# Stepwise replacements in a minibinder against ribonuclease VapC

The target is ribonuclease VapC from Thermoproteaceae, and the binder is a 69-residue minibinder.

Target sequence: MVKVLVDTDVVIDCVKGRLELGEGVYYISEITLYELLRGFTDIERAKRLLEDIFLVVWNDNSILLRAAEIYRELRRRGVTISDADILIGATAIAKNMPLWTRNVKHFTPLAEFGLKLYREGPRPP

Starting binder sequence: DDKEERLIRLAEDNSGAYLLYVFRAMRELYELFRRSRAARNGDPAVDDEEDRRVYEYRDRVDERFRRRR

Modelled complex:
């Protein structure tokens, strides 16, 4: 059974039918949920549907403390990364889940903080 | 979380039913997304080619699950 934190761009690809979810339990961060919801006019219906597909990881102390630690170290090194990507990565790290994203280069700096990326091989439609 | 426990049990106990449930929710979510884009743009014809290709793919997947019922 696969447990994977799914980034916003991958969720959009799944919704559009460009990727299929295999057997597994799929999570999205609170930040990803927000990013998706602002794209819908019927926000409440979209939220119910997203929660039927994904389990939401809400921010807690472990996530926020890890995110702050990552921000401070990356800033010290002059590495620029968005707050959204830090929080998404920190969610994956704190909950010990690989992150499934197309934005691999944006998340490479987080590997040293324990971030693992989910590697999906080519799949026919 | 009560929902998390239910979803994990469904996925472990009956992966076919789980996948069908997820597929149906995805299809509804896509339709809602399309309507939201049309409402913001004021023109439902925008990006019809890409949306049509994706929509046709999803119809084929839905037919596969229907035939297995």
């Amino acid at each position: 059974m696969v447990k994977v934190l799914v980034d916003t761009d991958v969720v959009i690809d799944c919704v559009k039918g460009r990727l299929e979810l295999g057997e597994g339990v799929y999570y999205i961060s609170e930040i990803t949920l927000y990013e998706l919801l602002r794209g819908f006019t019927d926000i409440e219906r979209a939220k119910r549907l997203l929660e039927d597909i994904f389990l939401v990881v809400w921010n807690d102390n472990s996530i926020l403390l890890r995110a702050a630690e990552i921000y401070r170290e990356l800033r010290r090194r002059g590495v620029t990364i968005s707050d959204a990507d830090i929080l998404i990565g920190a969610t994956a790290i704190a909950k010990n889940m690989p992150l499934w994203t197309r934005n691999v280069k944006h998340f490479t700096p987080l590997a040293e903080f324990g971030l693992k990326l989910y590697r999906e091989g080519p799949r026919p439609p | 979380d009560d929902k998390e426990e239910r979803l994990i049990r469904l996925a472990e106990d009956n992966s076919g039913a789980y996948l069908l449930y997820v597929f149906r929710a995805m299809r509804e979510l896509y339709e809602l997304f399309r309507r939201s884009r049309a409402a913001r743009n004021g023109d439902p014809a925008v990006d019809d080619e890409e949306d049509r290709r994706v929509y046709e793919y999803r119809d084929r997947v839905d037919e596969r699950f229907r035939r297995r019922r």

All structures and outcomes here are computed, not measured, so real binding in an experiment could turn out differently.

1. What happens when Ala11→Tyr, on helix 1, is combined with Leu29→Ile, on helix 2? Predicted binding is reduced, and the starting design remains the running best. Ala11 sits against the target's Met1, while Leu29 reaches a broad greasy patch formed by the target's Val15, Phe40, Ala46, Leu49 and Leu50. With both replacements the model no longer settles on a reliable arrangement, so the new contacts can't be read. Tyrosine is much larger than alanine, which may crowd the spot near Met1, but the pair was tried together and neither change can be singled out.

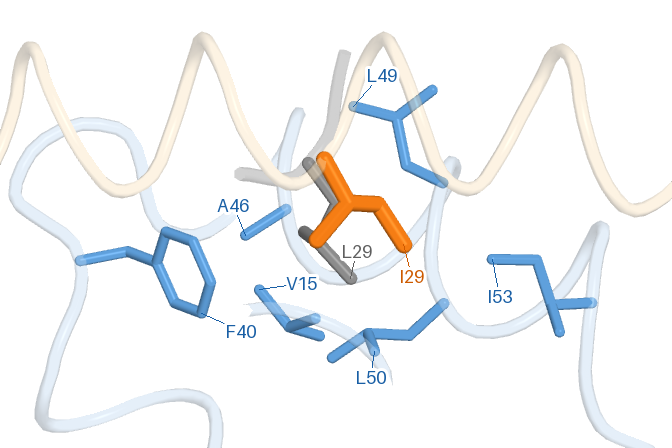
Close-up of Leu29→Ile, with the old side chain in gray, the new one in orange and the target's Val15, Phe40, Ala46, Leu49, Leu50 and Ile53 in blue. Only one of the repeated predictions is pictured each time, with dashes for its possible hydrogen bonds; only those that persist from model to model count as bonds in the text.

2. Does it matter if Arg40→His, on helix 2, is made together with Val61→Tyr, on helix 3? Predicted binding is unchanged, and the running best stays as it was. Arg40 hydrogen-bonds to the backbone of the target's Gly39, and His40 holds no lasting contact. Val61 only grazes the target's Glu20, whereas Tyr61 lies against the target's Thr80. The binder's Leu32 also gains contact with the target's Asp42. One contact is lost and others appear, perhaps balancing out.

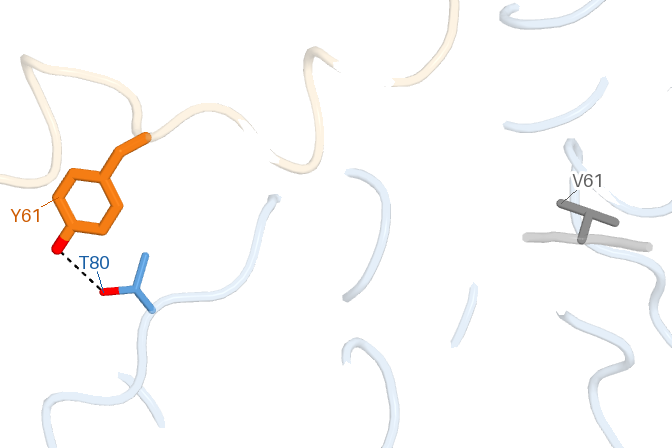
Close-up of Val61→Tyr near the target's Thr80, with the old binder laid onto the new pose.

3. How does the complex respond to Met26→Tyr on helix 2 and Val54→Glu on helix 3? The pair is predicted to destabilize it, so neither replacement is kept. Met26 fills a nonpolar site made by the target's Cys14, Val15, Leu21 and Ile53; Val54 rests on the target's Lys16. The modelled position of the new complex is too uncertain to show what replaces these contacts. A glutamate could in principle suit a lysine by charge, so a likelier difficulty is tyrosine's polar hydroxyl in a greasy site, though the test doesn't separate the two.

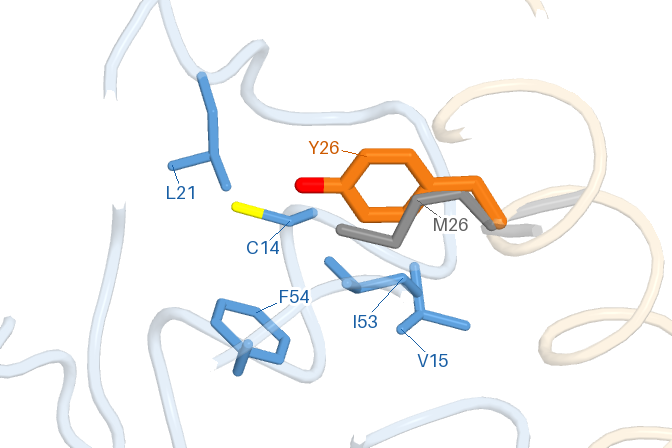
Close-up of Met26→Tyr, with the target's Cys14, Val15, Leu21, Ile53 and Phe54.

4. What if two neighbours on helix 2 change, Ala25→Gln and Leu29→Met? The variant comes out behind in the prediction, and the running best is still the starting design. Ala25 touches the target's Ile53, and Leu29 again covers Val15, Phe40, Ala46, Leu49 and Leu50 of the target. No dependable pose emerges for the variant. Glutamine brings a polar group towards a nonpolar isoleucine, which may be part of the cost, but the methionine could be responsible as well.

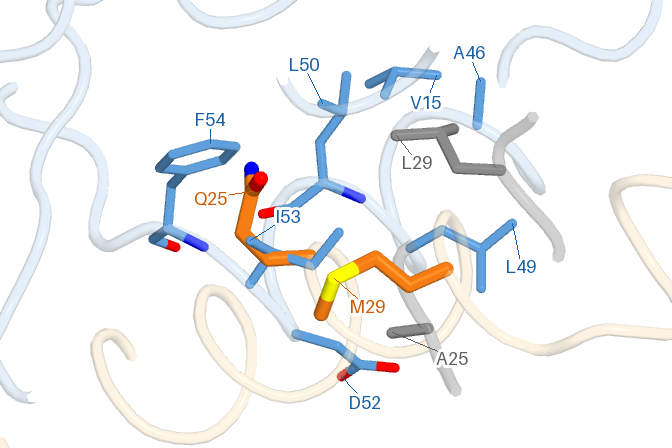
Close-up of Leu29→Met and Ala25→Gln, with the variant laid onto the earlier design's pose and the target's Val15, Ala46, Leu49, Leu50, Asp52, Ile53 and Phe54 drawn.

5. Can Ile8→Val on helix 1 and Phe23→Tyr on helix 2, both modest in size, shift the outcome? Predicted binding is improved, and both replacements are carried forward in a new running best. Position 8 touches the target's Val25 before and after, and position 23 has no lasting contact with either side chain. The visible gains lie elsewhere: the binder's Tyr55 meets the target's Phe40, and its Tyr57 meets the target's Ile31 and Tyr34. The contacts at the two changed positions don't explain the improvement.

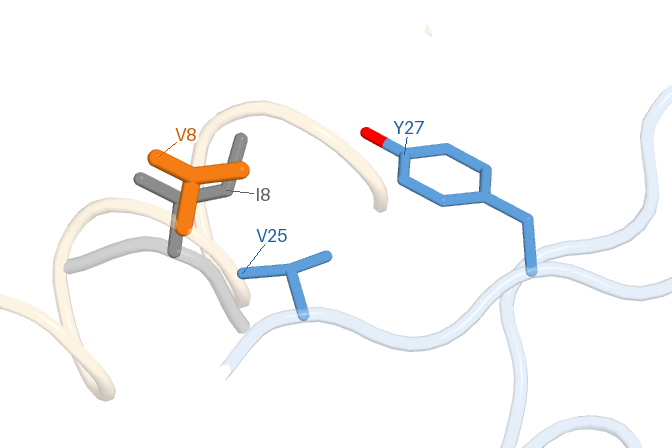
Close-up of Ile8→Val, with the target's Val25 and Tyr27.

6. On helix 2, what do Ser15→Pro and Ala25→Leu do to the new design? Together they are predicted to stabilize the complex, and both are kept. Ser15 hydrogen-bonds to the target's Glu23; Pro15 gives up that bond but still touches the same residue. Leu25 keeps the contact with the target's Ile53 and adds one with Asp52. Nearby, Tyr23 now hydrogen-bonds to the backbone of the target's Leu21, while Tyr18 and Tyr21 lose their hydrogen bonds to Gly24 and Asp52. The larger nonpolar side chain at position 25 probably helps cover Ile53, but proline's share is unknown.

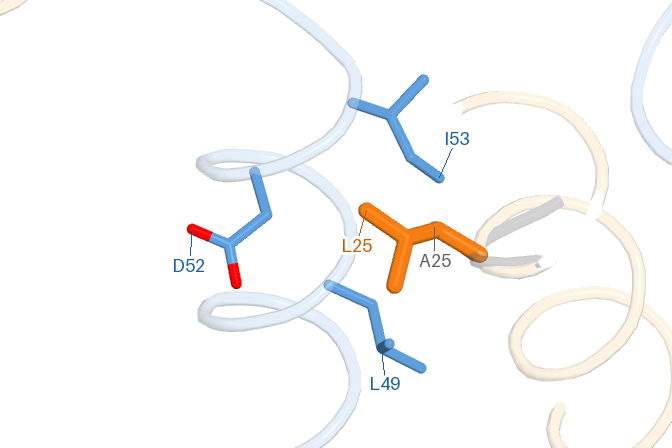
Close-up of Ala25→Leu, with the target's Leu49, Asp52 and Ile53.

7. Would trimming helix 2 with Leu32→Val and Arg40→Ser change anything? Predicted affinity holds steady, and the running best is retained. Leu32 touches the target's Phe40, Arg45 and Ala46; the smaller Val32 keeps the first two and drops Ala46. Arg40 now only brushes the target's Gly39, and Ser40 has no lasting contact. Valine is still nonpolar, which may be enough here.

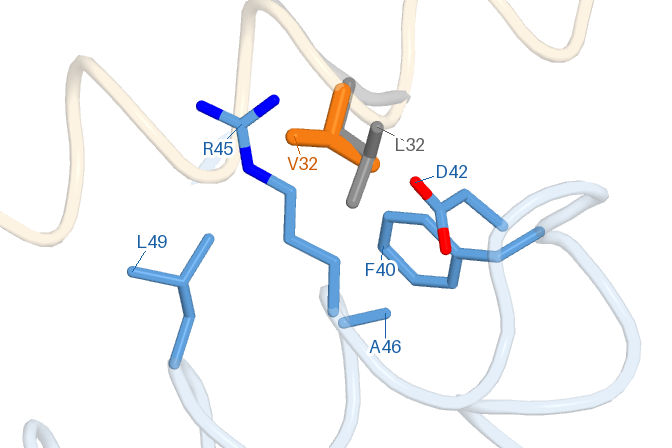
Close-up of Leu32→Val, with the target's Phe40, Asp42, Arg45, Ala46 and Leu49.

8. What follows from Phe33→Tyr and Arg37→His, one turn apart on helix 2? The prediction barely moves, so neither is adopted. Phe33 lies against the target's Val15, Lys16 and Phe40. Tyr33 loses Val15 but gains a hydrogen bond to Lys16, an exchange its added hydroxyl makes possible. Arg37 has only a faint contact with Gly39, and His37 has none that lasts. Elsewhere, the binder's Arg58 loses salt bridges with the target's Asp7 and Glu35, and Tyr57 loses contact with Arg38, yet the overall result is level.

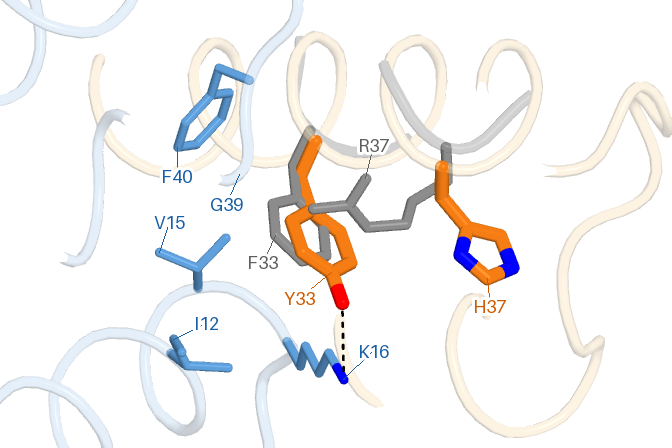
Close-up of Phe33→Tyr and Arg37→His, with the target's Ile12, Val15, Lys16, Gly39 and Phe40.

9. How well does helix 2 tolerate Tyr21→Lys with Leu32→Tyr? This pair is expected to hurt badly: predicted binding falls by a large margin, and the running best stands. Tyr21 only skims the target's Asp52, where a lysine would at least have the opposite charge. Leu32 covers Phe40, Arg45 and Ala46 of the target. The new complex has no trustworthy modelled placement. The bulkier, more polar tyrosine at position 32 may be the heavier burden, but the two changes are not separated.

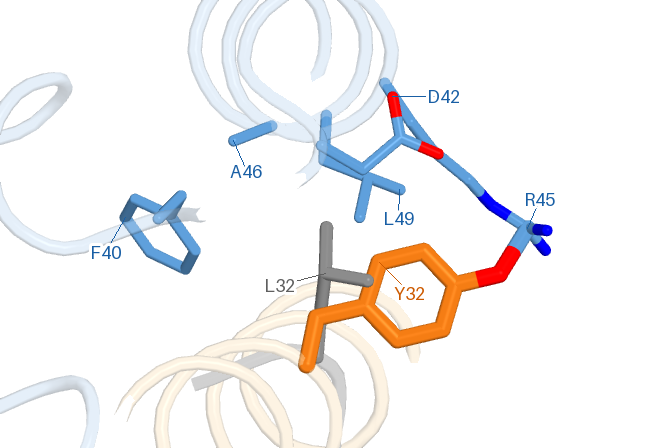
Close-up of Leu32→Tyr, with the target's Phe40, Asp42, Arg45, Ala46 and Leu49.

10. What comes of Met26→Trp on helix 2 together with Arg58→Asn on helix 3? Predicted affinity decreases sharply, and both are dropped. Trp26 actually touches more of the target than Met26 did, adding Val11 and Phe54 to Cys14, Val15 and Ile53. Arg58 forms salt bridges with the target's Asp7, Glu35 and Asp85 and touches Ala84; Asn58 keeps none of this. The whole binder also shifts. Tryptophan's bulk might force that movement, and losing the arginine's charge might add to the damage, so more contacts at one position do not guarantee a better design.

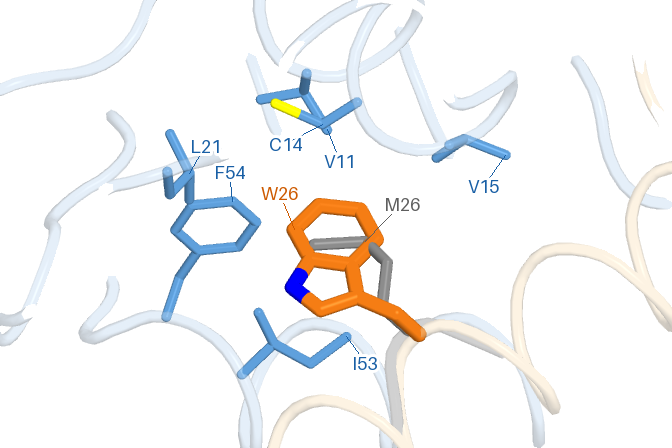
Close-up of Met26→Trp, with the target's Val11, Cys14, Val15, Leu21, Ile53 and Phe54.

11. Suppose Arg58→Ala removes that arginine side chain while Glu28→Asp shortens an acid on helix 2: what then? Predicted binding is unchanged, and the running best keeps its arginine and glutamate. Ala58 loses all three salt bridges, and Asp28 loses the one Glu28 makes with the target's Arg45, though it still touches Leu49. The binder's Arg53 gains a hydrogen bond to the backbone of the target's Lys16, while Asp48 and Asp51 lose salt bridges with that lysine. Since the prediction survives this, the missing charge at position 58 seems unlikely to account alone for the steep drop in step 10.

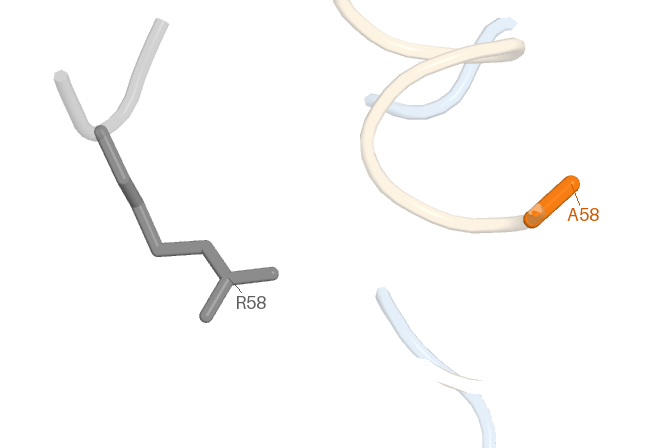
Close-up of Arg58→Ala, with the old binder laid onto the new pose and no target residue close enough to be drawn.

12. And if position 58 receives an aromatic side chain, Arg58→Tyr, alongside Leu7→Met on helix 1? The design comes out far ahead in the prediction, and both replacements join the running best. Met7 keeps Leu7's contact with the target's Leu55. Tyr58 trades the arginine's salt bridges for a hydrogen bond to the backbone of the target's Val15. Around it, Glu50 gains a salt bridge with the target's Arg18, and Arg53 a hydrogen bond to the backbone of Lys16, while Asp48 and Asp51 lose theirs with Lys16. Tyrosine can both hydrogen-bond and offer an aromatic surface, a plausible advantage, but no variant isolates it from Met7.

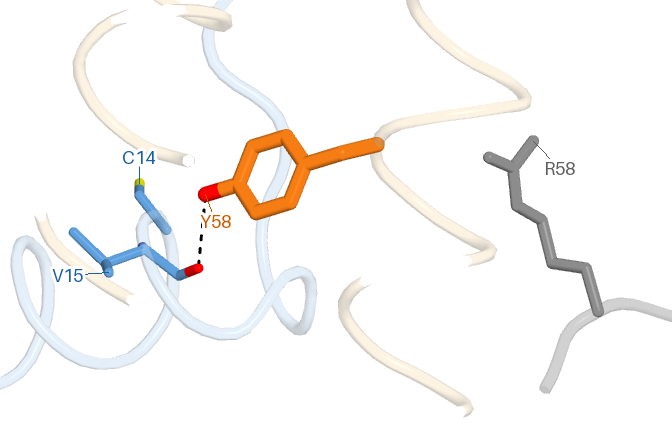
Close-up of Arg58→Tyr, with the old binder laid onto the new pose and the target's Cys14 and Val15 drawn.

13. Do two conservative replacements on helix 2, Glu28→Asp and Ser36→Thr, make a difference? None that the prediction registers, so the running best carries on unaltered. Asp28 again loses the salt bridge with the target's Arg45 and keeps Leu49. Ser36 touches the target's Phe40 and Thr41 and hydrogen-bonds to Thr41's side chain and backbone; Thr36 keeps Phe40 and the backbone bond. The contacts that remain may be sufficient.

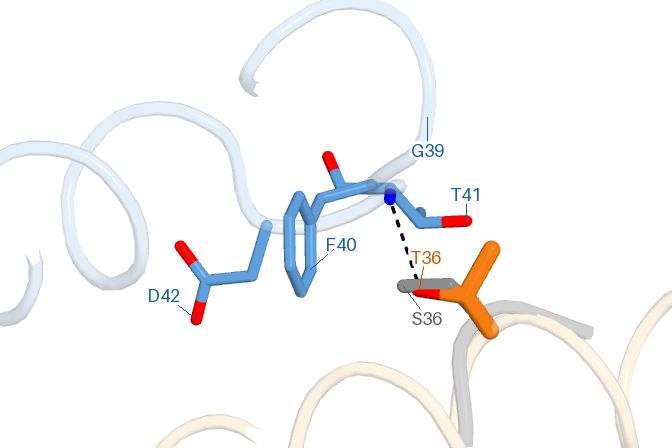
Close-up of Ser36→Thr, with the target's Gly39, Phe40, Thr41 and Asp42.

14. What is the effect of Tyr23→Glu and Phe33→Leu, both on helix 2? Predicted binding is reduced, and neither is kept. Tyr23 lies against the target's Leu21 and hydrogen-bonds to its backbone; Glu23 hardly meets that residue. Leu33 preserves Phe33's contact with the target's Phe40. The binder's Leu19 also loses Leu21, though Met26 gains Phe54. A charged side chain is a poor partner for a leucine, which makes Glu23 the likelier cause, but this pair alone can't settle it.

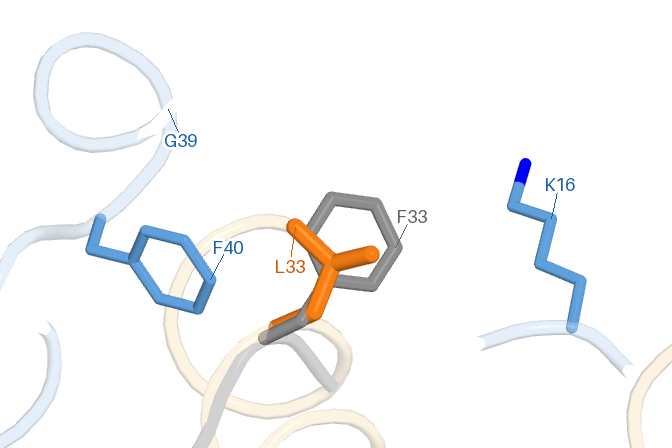
Close-up of Phe33→Leu, with the target's Lys16, Gly39 and Phe40.

15. Could Leu19→Met and Tyr30→Trp, again on helix 2, refine the fit? Predicted affinity stays level, and the running best is not replaced. Met19 touches the target's Leu21, Gly22 and Glu23 just as Leu19 does, and Trp30 meets Val15 and Lys16 just as Tyr30 does. Each replacement stays in the same chemical family, consistent with the flat result.

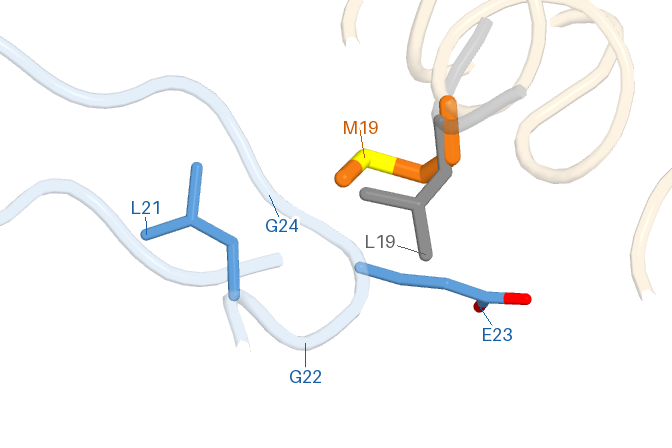
Close-up of Leu19→Met, with the target's Leu21, Gly22, Glu23 and Gly24.

16. With Tyr23 left in place, how does Phe33→Leu fare beside Glu28→Asp? The prediction shows no real change, and neither is taken up. Leu33 still covers the target's Phe40, and Asp28 touches Leu49 without the salt bridge to Arg45. The binder's Arg37 now comes near the target's Lys16, a pairing of like charges. Because Leu33 is tolerated here, suspicion for the loss in step 14 falls more heavily on Glu23.

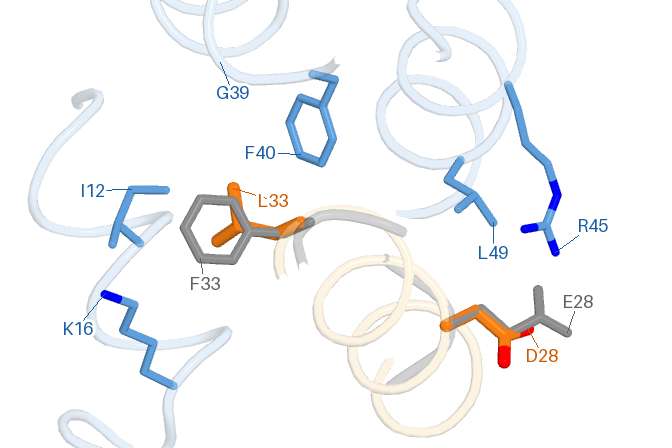
Close-up of Phe33→Leu and Glu28→Asp, with the target's Ile12, Lys16, Gly39, Phe40, Arg45 and Leu49.

17. Can helix 2 absorb Leu32→Val and Ser36→Thr at once? It can, as far as the prediction goes: binding is unchanged, and the running best remains. Val32 loses the target's Ala46 but keeps Phe40 and Arg45. Thr36 loses the bond to Thr41's side chain but keeps the one to its backbone, along with contact to Phe40 and Thr41. Both new side chains stay close in character to the old ones, which may be why little is lost.

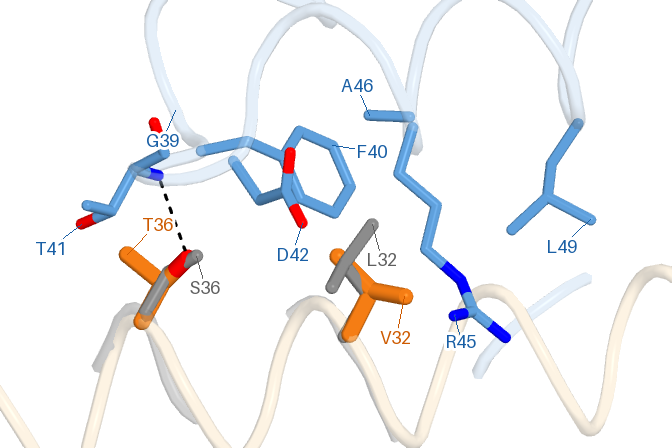
Close-up of Ser36→Thr and Leu32→Val, with the target's Gly39, Phe40, Thr41, Asp42, Arg45, Ala46 and Leu49.

18. Finally, what do Leu19→Met and Met26→Leu do together on helix 2? Predicted binding is once more unchanged, and neither is adopted. Met19 retains every contact of Leu19. Leu26 keeps the target's Ile53 but loses Cys14, Val15 and Leu21, while the binder's Tyr58 gains a hydrogen bond to the backbone of Cys14. Leucine remains nonpolar and adds no great bulk, which may explain why this site accepts it.

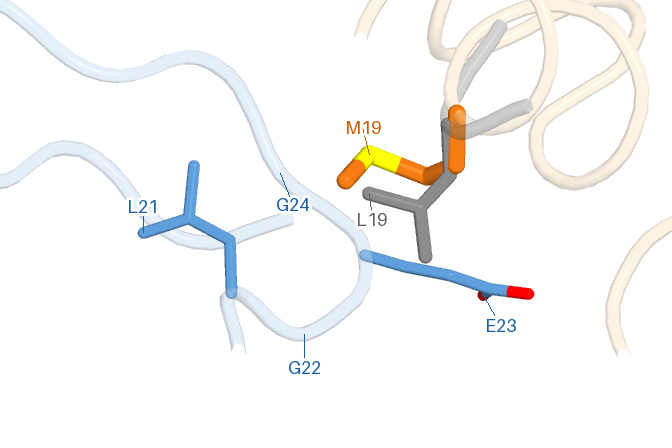
Close-up of Leu19→Met, with the target's Leu21, Gly22, Glu23 and Gly24.

The overall best is the design from step 12, predicted to bind far better than the start. It carries Leu7→Met, Ile8→Val, Ser15→Pro, Phe23→Tyr, Ala25→Leu and Arg58→Tyr.

Final binder sequence: DDKEERMVRLAEDNPGAYLLYVYRLMRELYELFRRSRAARNGDPAVDDEEDRRVYEYYDRVDERFRRRR

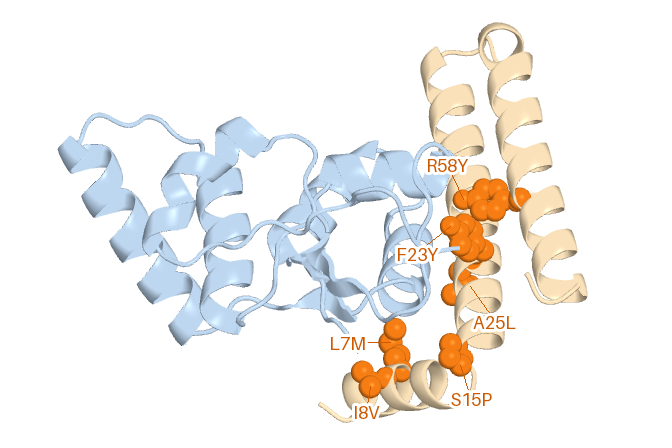
The whole final complex, with the target in pale blue, the binder in pale orange and the side chains that differ from the start as orange spheres.

What does this target want from a binder? Above all, the predictions favor a nonpolar face on helix 2. Positions 25, 26, 29 and 32 meet a greasy surface that includes the target's Val15, Phe40, Ala46, Leu49 and Ile53. Leucine is favored at 25, though it arrived with Pro15. Position 26 accepts methionine or leucine, while the variants with tyrosine or tryptophan there fall behind. Leucine is the safe choice at 29, since the pairs containing isoleucine or methionine both lose. Position 32 takes leucine or valine; its one tyrosine variant does very badly, alongside Lys21.

At the edges, tyrosine suits position 23, beside the target's Leu21, and glutamate there is best avoided. Tyrosine at 58, reaching the backbone of Val15, belongs to the largest gain, shared with Met7. Position 33 tolerates phenylalanine, tyrosine or leucine against Phe40.

Other contacts look less demanding. Aspartate at 28 loses a salt bridge, and threonine at 36 a hydrogen bond, without a predicted penalty, and position 40 can give up its arginine. The predictions therefore favor protecting the nonpolar core first, avoiding bulky aromatics at 26 and 32, and treating a single salt bridge or an extra contact as weak evidence on its own. Most replacements were tested in pairs, so these preferences remain provisional.